# Shaping a minibinder against a DUF6471 protein

An arginine on a loop of our target, a DUF6471 domain-containing protein from Cupriavidus, sat between two acidic side chains of the starting binder. More arginines lay nearby, along with a histidine and a pair of isoleucines. The binder was a helical miniprotein of 75 residues. Every structure and every shift in binding you will meet here was computed, and none was checked by measurement.

The target: MRLHCETIVAHIDTPWTRLASLTARGLLARKGCTYDELSRTLGSIGIEESPKSVELRIQRGAFRCSFFLQLVCALHADLPTALQRILDNKTTWEDACREIALAHLPEGAFSPRLSKRLEQAGIHISPTQLESRVNSGTFSFALLLQLSHVYPIPGLERFVDCSDVAKAASEADVAHP

The starting binder: MSLRERRELRRLRPHLGEAIAAYSRATGRSEAEIEAEVDEALSKPAAIDYVDRVEELLGRGNYVEVIEKLLDVRR

Here is the predicted structure of the unmutated complex.
């Protein structure tokens, strides 16, 4: 009856998007925040989005890293000083995402050699795609989680256990021949 | 939805014509109906989460899947 819905969702449903969803839901649970309350709190920082839209995006786990930073700010989540400074000084949410990612990637990160290292760790992205998404700050939170498996991001452990990141990487390896 | 996100979605829209036509041929549905559904999907805040995947599919020529992905936004 529902045309193509479950098949299309399967292309977004990966161990990494499931971990991103779990991470955001875990943050809400720790703060005791409902989706109605989250929607209002996002509104107080200038982000207009209905409770149903926010819930849907969190459940799917495909949201951009910028959306996760908006959750962190709206919920007043604790961050290490270096990350909090980036958020405090940001021009845009995307600029903050770019700064966070670039701070933890090696120089020359967008080479075929680095892309091969990421592929060997279960991250399948071309150097061109990686460079474009990082430099524009438009990458998904799921991609940040993938990168954190290879290049640790101090402070991320406040939101997601290292063991869960390793589990997602292991599951992604099995699913990808 | 931020102004940057709206601009990003507006930039995507002109590139969907071939995909709409391909989906119409594959499903037997009219292009006008599919176009209206695509425009509805692009009006939702969640659409921004699909842009990277849609652009990847467009680049590969997977036009039917482009539309399938976009129509999933409405859910």
């Amino acid at each position: 009856m529902r045309l193509h819905c479950e098949t299309i969702v399967a292309h977004i449903d990966t161990p990494w998007t499931r971990l991103a969803s779990l991470t955001a839901r875990g943050l809400l649970a720790r703060k005791g925040c409902t989706y109605d309350e989250l929607s209002r709190t996002l509104g107080s920082i200038g982000i207009e989005e209905s409770p149903k839209s926010v819930e849907l995006r969190i459940q799917r786990g495909a949201f951009r890293c910028s959306f996760f930073l908006q959750l962190v700010c709206a919920l007043h989540a604790d961050l290490p000083t270096a990350l909090q400074r980036i958020l405090d000084n940001k021009t845009t949410w995307e600029d903050a995402c770019r700064e966070i990612a670039l701070a933890h990637l090696p120089e020359g990160a967008f080479s075929p050699r680095l892309s091969k290292r990421l592929e060997q760790a279960g991250i399948h992205i071309s150097p061109t795609q990686l460079e474009s998404r990082v430099n524009s700050g438009t990458f998904s939170f799921a991609l940040l989680l993938q990168l954190s498996h290879v290049y640790p991001i101090p402070g991320l452990e406040r939101f997601v256990d290292c063991s869960d990141v390793a589990k997602a990487a292991s599951e992604a390896d099995v699913a990808h021949p | 939805m931020s102004l940057r996100e709206r601009r990003e979605l507006r930039r995507l829209r002109p590139h969907l014509g071939e995909a709409i036509a391909a989906y119409s041929r594959a499903t037997g549905r009219s292009e006008a109906e599919i176009e209206a559904e695509v425009d509805e999907a692009l009006s939702k805040p969640a659409a921004i989460d699909y842009v990277d995947r849609v652009e990847e599919l467009l680049g590969r020529g997977n036009y039917v899947e482009v539309i399938e992905k976009l129509l999933d936004v409405r859910r």

Each variant was built on the best design so far, the current lead, and compared with it. Substitutions always refer to the binder.

## 1. A lysine in helix 4

We began with p.Lys69Ile, replacing a lysine that hydrogen-bonded to the backbone of target Ile8. The mutation boosted predicted affinity and became the current lead. The isoleucine only grazed target Ile12, but the binder gained contacts with target His11, Ala62 and Arg64. A nonpolar side chain probably suited the neighbouring isoleucines better than a charge did.

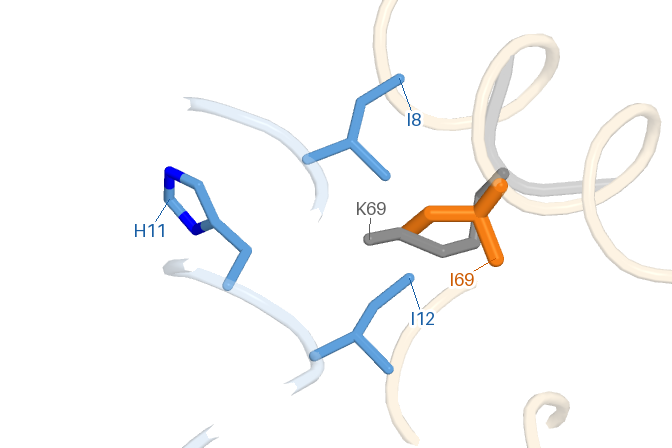
The p.Lys69Ile substitution beside target Ile8, His11 and Ile12, with the old side chain gray, the new one orange and the target's residues blue. Throughout, dashed lines are the polar contacts of just the one model drawn; the discussion ignores those that don't recur across predictions.

## 2. Three acids

In p.Asp52Gly/p.Glu65Gln/p.Asp72Ser, Asp52 had formed salt bridges with target Arg64 and Arg133, Glu65 had hydrogen-bonded to target His11, and Asp72 had paired with target Arg60. The binder was now predicted to bind far less readily. No reliable complex emerged, perhaps because too much negative charge left an arginine-rich interface at once.

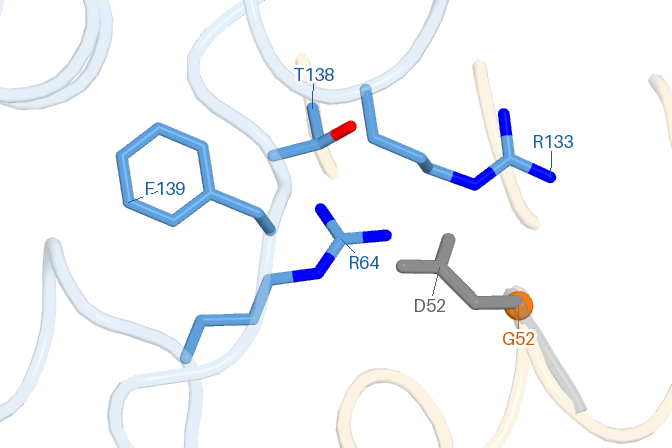
The p.Asp52Gly substitution, overlaid on the earlier pose, with target Arg64 and Arg133.

## 3. Helix 3 and the tail

Next came p.Asp49Ile/p.Arg53Pro/p.Arg75Tyr. Asp49 had bridged to target Arg57 while resting against target Ala62 and Phe63. Arg53 had hydrogen-bonded to target His11, and Arg75 had skimmed target Leu56 and Arg60. Affinity was expected to fall steeply. The binder's placement became uncertain, and both the missing acid and a proline within a helix were plausible causes.

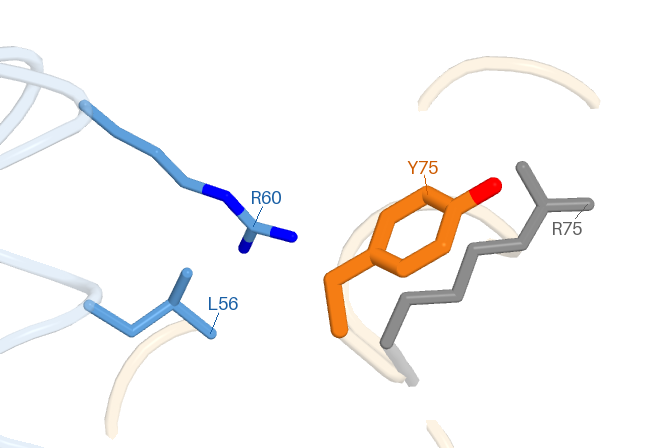
The p.Arg75Tyr substitution, overlaid on the earlier pose, with target Leu56 and Arg60.

## 4. Two charge reversals

With p.Glu18Arg/p.Arg53Glu, Glu18 had made no lasting target contact, while Arg53 had leaned on target His11. The substitutions were roughly neutral for predicted affinity, so the lead stayed. Neither new residue held the target steadily. Binder Glu56 took over from Glu55 in pairing with target Arg133, and binder Glu65 moved from target His11 to Ile8, exchanges that may have balanced out.

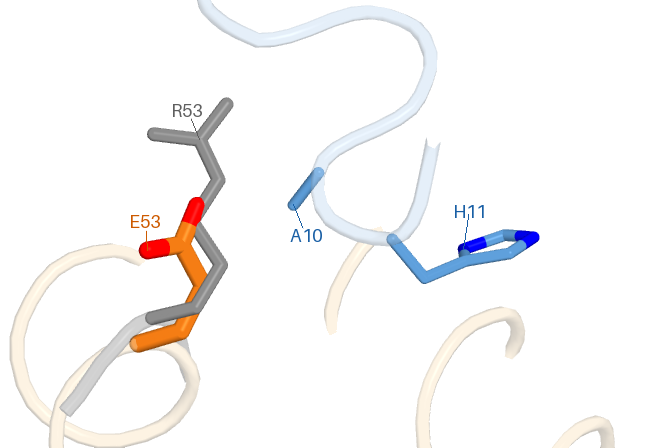
The p.Arg53Glu substitution near target Ala10 and His11.

## 5. Smaller side chains

The variant p.Ile34Val/p.Asp52Gly trimmed an isoleucine with no steady target contact and the aspartate bridging target Arg64 and Arg133. It did essentially nothing to modelled binding and was not kept. Gly52 brushed target Gln129 and Arg133, and binder Asp72 lost its bridge to target Arg60. Despite its salt bridges, Asp52 appeared dispensable.

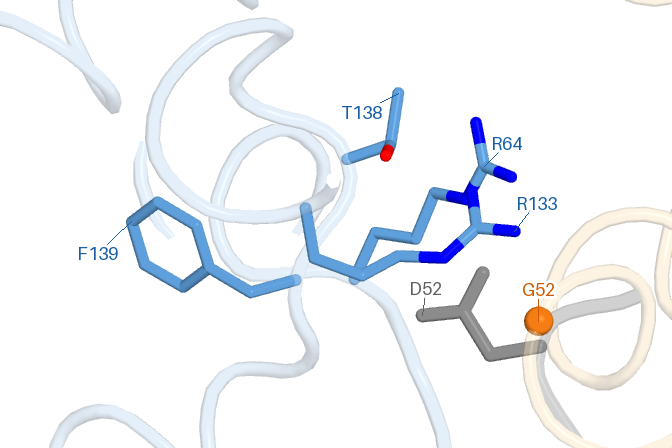
The p.Asp52Gly substitution with target Arg64, Arg133, Thr138 and Phe139.

## 6. Charges on helix 1

Before p.Arg4Met/p.Glu8Asp/p.Val73Ile, Arg4 had paired with target Glu94 and hydrogen-bonded to the backbone of target Ser136. Glu8 had paired with target Arg64, and Val73 had grazed target Arg60. As a result of the substitutions, predicted affinity decreased. Asp8 kept the bridge and Ile73 the light touch, but Met4 merely brushed target Thr138. Other bonds to target Arg60 and Arg64 disappeared too, so the lost arginine was only one suspect.

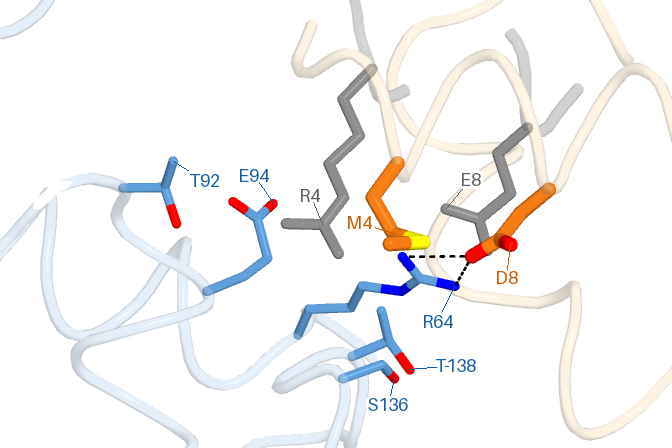
The p.Arg4Met/p.Glu8Asp substitutions with target Arg64, Thr92, Glu94, Ser136 and Thr138.

## 7. Three glutamates

In p.Glu55Ile/p.Glu56Lys/p.Glu65Arg, Glu55 had paired with target Arg133, Glu56 had lightly touched target Gln129, and Glu65 had bonded to target His11. The mutations severely compromised predicted affinity. No dependable binding arrangement was found. Removing three acids and adding two bases probably set the binder against the target's arginines.

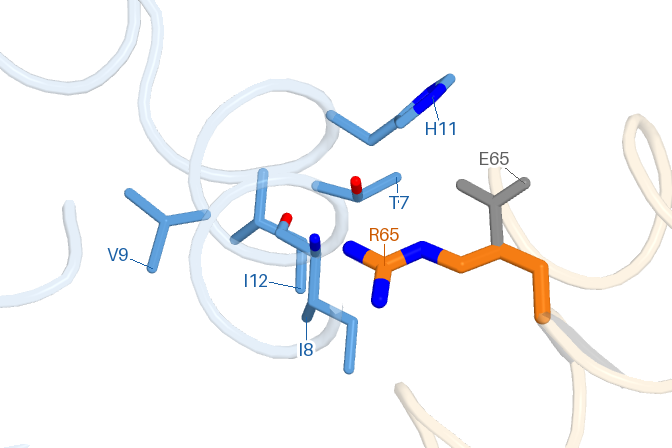
The p.Glu65Arg substitution, overlaid on the earlier pose, with target Ile8, His11 and Ile12.

## 8. Positions 52, 53 and 72

Then came p.Asp52Gly/p.Arg53Glu/p.Asp72Ser. The old residues had engaged target Arg64 and Arg133, His11, and Arg60, respectively. This binder was predicted to bind more readily and became the current lead. Gly52 grazed target Arg133, Glu53 hydrogen-bonded to target His11, and Ser72 kept the backbone bond to target Arg60. Binder Met1 gained a backbone bond with target Glu48.

No single substitution could take the credit. Unlike variant 2, which removed the same aspartates, this one left the net charge unchanged, which may have mattered.

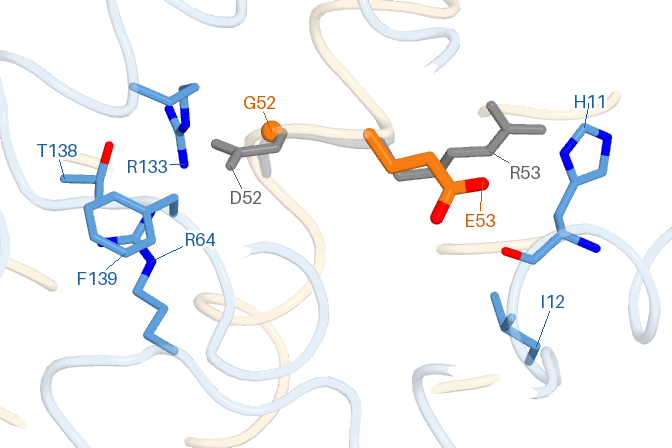
The p.Asp52Gly/p.Arg53Glu substitutions with target His11, Ile12, Arg64 and Arg133.

## 9. Positions 55, 56 and 73

We turned to p.Glu55Tyr/p.Glu56Arg/p.Val73Ile. Glu55 had bridged to target Arg133, while Glu56 had nestled against target Ile125 and Gln129 and bonded to the backbone of target Ser126. Val73 had made a backbone bond to target Arg60. Affinity was expected to drop sharply. Tyr55 found no steady partner, and Arg56 and Ile73 kept only glancing contacts. Added positive charge near target Arg133 probably contributed.

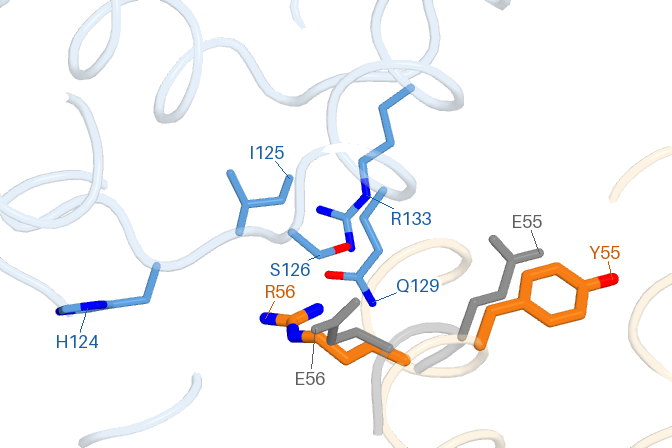
The p.Glu55Tyr/p.Glu56Arg substitutions with target Ile125, Ser126, Gln129 and Arg133.

## 10. Positions 8, 45 and 48

In p.Glu8Asp/p.Pro45Trp/p.Ile48Thr, Glu8 had paired with target Arg64, Pro45 had rested on target Glu49, and Ile48 had held target Arg64 through packing and a backbone bond. The substitutions greatly reduced predicted affinity. The complex could not be modelled with confidence. Tryptophan may have been too bulky, or the shorter residues may have loosened the grip on target Arg64.

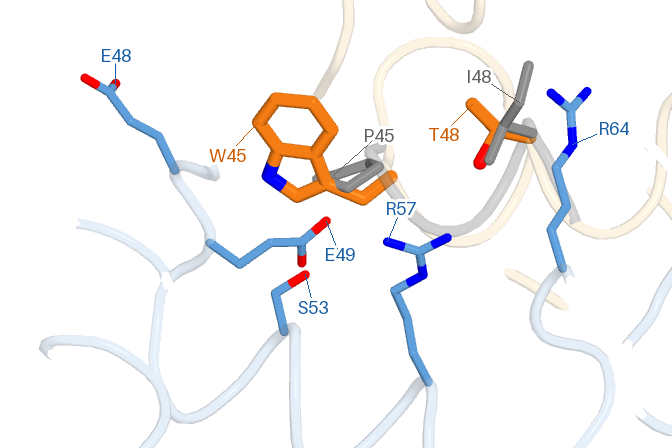
The p.Pro45Trp/p.Ile48Thr substitutions with target Glu49, Arg57 and Arg64.

## 11. Two acids in helix 4

The variant p.Glu65Gln/p.Glu68Ala changed glutamates that had lain against target His11 and Ile8, respectively. Its effect on modelled binding was to reduce it. Gln65 hydrogen-bonded to target His11 and Ala68 still met target Ile8, though binder Met1 lost its bond to target Glu48. The local contacts did not explain the decline.

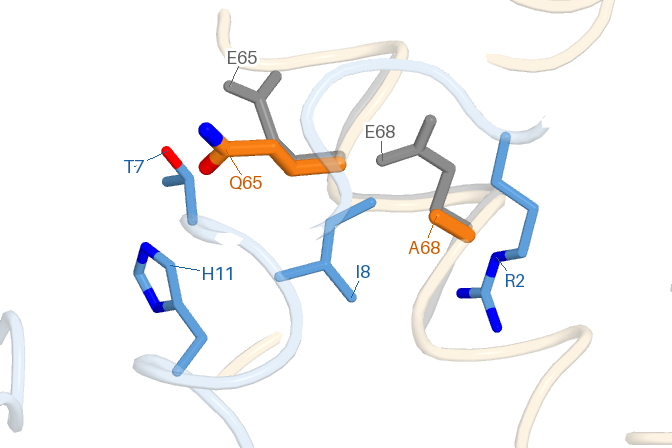
The p.Glu65Gln/p.Glu68Ala substitutions with target Thr7, Ile8 and His11.

## 12. An aspartate and a phenylalanine

Before p.Glu8Asp/p.Glu68Phe, Glu8 had bridged to target Arg64 and Glu68 had touched target Ile8. With these substitutions, predicted affinity fell a long way. Asp8 kept its bridge, and Phe68 spread across target Met1, Cys5 and Ile8. Yet the binder lost bonds from Met1, Arg4 and Ile48 to target Glu48, Glu94 and Arg64. Either substitution might have shifted the binder, and the extra packing did not appear to compensate.

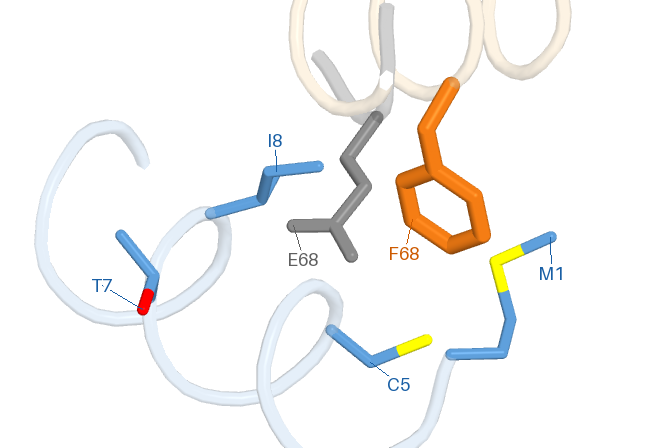
The p.Glu68Phe substitution with target Met1, Cys5, Thr7 and Ile8.

## 13. One extra methylene

On its own, p.Asp49Glu lengthened the acid that had paired with target Arg57 beside target Ala62 and Phe63. The mutation badly compromised predicted affinity. No trustworthy pose remained even though the charge was preserved, suggesting that this spot needed aspartate's short reach.

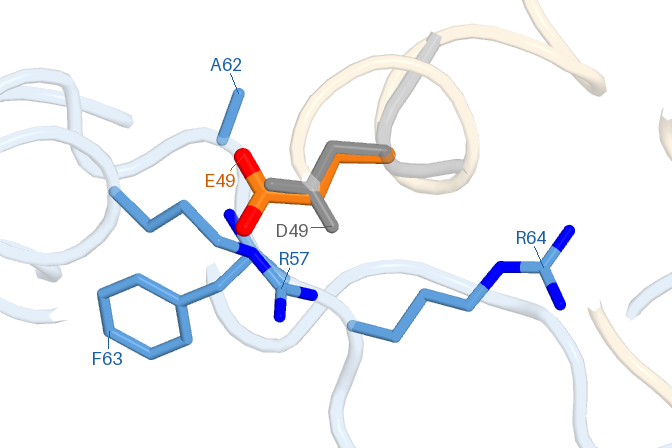
The p.Asp49Glu substitution, overlaid on the earlier pose, with target Arg57, Ala62, Phe63 and Arg64.

## 14. Leucine at position 55

With p.Glu55Leu, we replaced an acidic partner of target Arg133. The binder was now predicted to bind less readily. Leu55 made no steady contact, binder Ile69 slid from target Ile12 to Ile8, and binder Glu65 left target His11. An acid near target Arg133 seemed useful, consistent with variants 7 and 9.

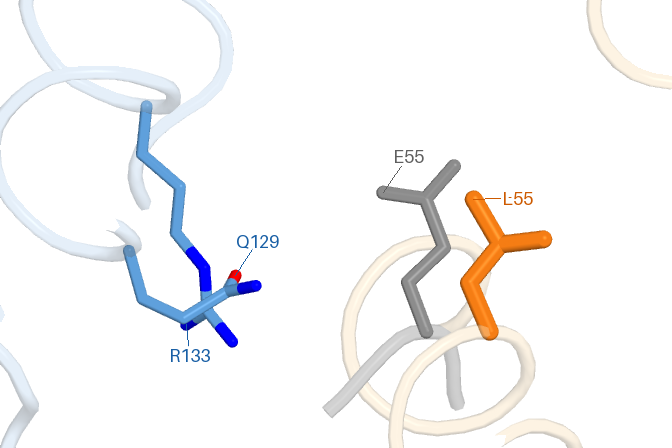
The p.Glu55Leu substitution with target Gln129 and Arg133.

## 15. Positions 8 and 49

In p.Glu8Met/p.Asp49Glu, the old residues had formed salt bridges with target Arg64 and Arg57, respectively. Affinity was expected to decrease steeply. The binder had no convincing placement, but p.Asp49Glu had already done that alone, so we learned little about methionine at position 8.

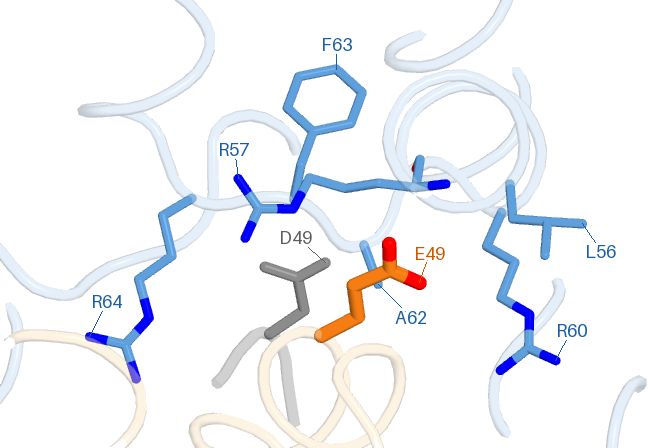
The p.Asp49Glu substitution with target Arg57, Arg60, Ala62, Phe63 and Arg64.

## 16. Positions 65 and 74

The variant p.Glu65Gln/p.Arg74Leu altered a glutamate resting on target His11 and an arginine with no lasting target contact. The substitutions enhanced predicted affinity, giving a new current lead. Gln65 lay against target Ile8, while Leu74 found no steady partner. Variants 2 and 11 had also carried Gln65, but here a base left along with the acid. That charge balance may have helped, since the contacts explained little.

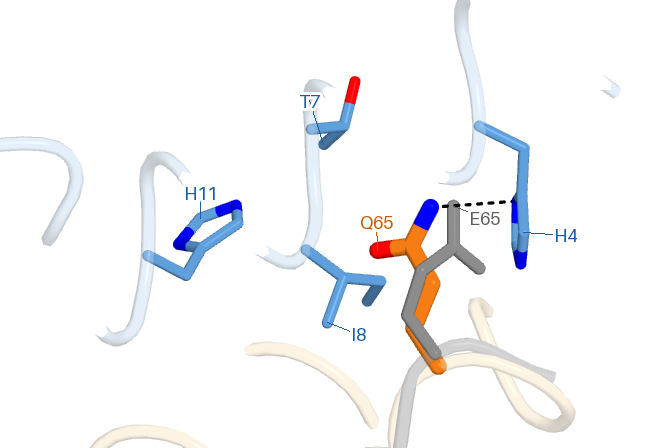
The p.Glu65Gln substitution with target His4, Thr7, Ile8 and His11.

## 17. Leucine at position 49

With p.Asp49Leu, a nonpolar side chain replaced the aspartate that had bridged to target Arg57 and touched target Ala62 and Phe63. What this did to modelled binding was to reduce it drastically. No credible complex formed. Leucine could offer packing but no salt bridge, so together with variant 13 this suggested that both charge and size mattered.

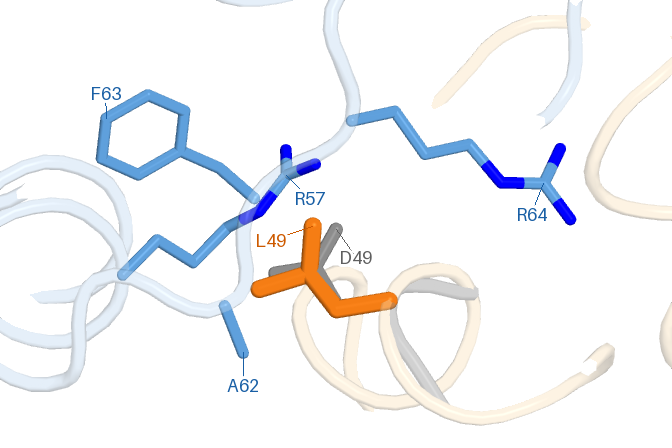
The p.Asp49Leu substitution, overlaid on the earlier pose, with target Arg57, Ala62, Phe63 and Arg64.

## What this target asked of a binder

The best design was variant 16, carrying p.Asp52Gly/p.Arg53Glu/p.Glu65Gln/p.Lys69Ile/p.Asp72Ser/p.Arg74Leu. It was predicted to bind far better than the start, through a confidently modelled interface.

Its sequence: MSLRERRELRRLRPHLGEAIAAYSRATGRSEAEIEAEVDEALSKPAAIDYVGEVEELLGRGNYVQVIEILLSVLR

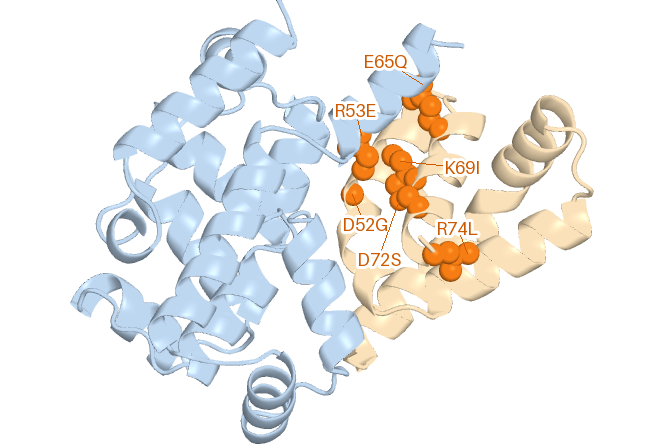
The whole final complex, with the target pale blue, the binder pale orange and the side chains that differ from the start as orange spheres.

Above all, the predictions favored aspartate at binder position 49, facing target Arg57, Ala62 and Phe63. Around it, binder Glu8 and Ile48 held target Arg64, Pro45 met target Glu49, and Arg4 paired with target Glu94. Those four were changed only in combinations, so the case for keeping each was less certain.

Near target Ile8 and Ile12, the predictions favored nonpolar packing from binder Ile69, accompanied by Tyr50 and the uncharged Gln65. Glutamates lined the rest of the site: binder Glu53 at target His11, Glu56 at target Ile125, Ser126 and Gln129, and Glu68 at target His4 and Ile8. Binder Glu55 also seemed worth keeping, although its bridge to target Arg133 was not a steady feature of the final model. Positions 52 and 72 tolerated small, uncharged residues.

The predictions argued against lengthening Asp49, making position 49 or 55 nonpolar, and combinations that put bulky aromatics at 45 or 68. They also disfavored shifting the binder's net charge toward positive, as every variant that did so fared worse against this arginine-rich site.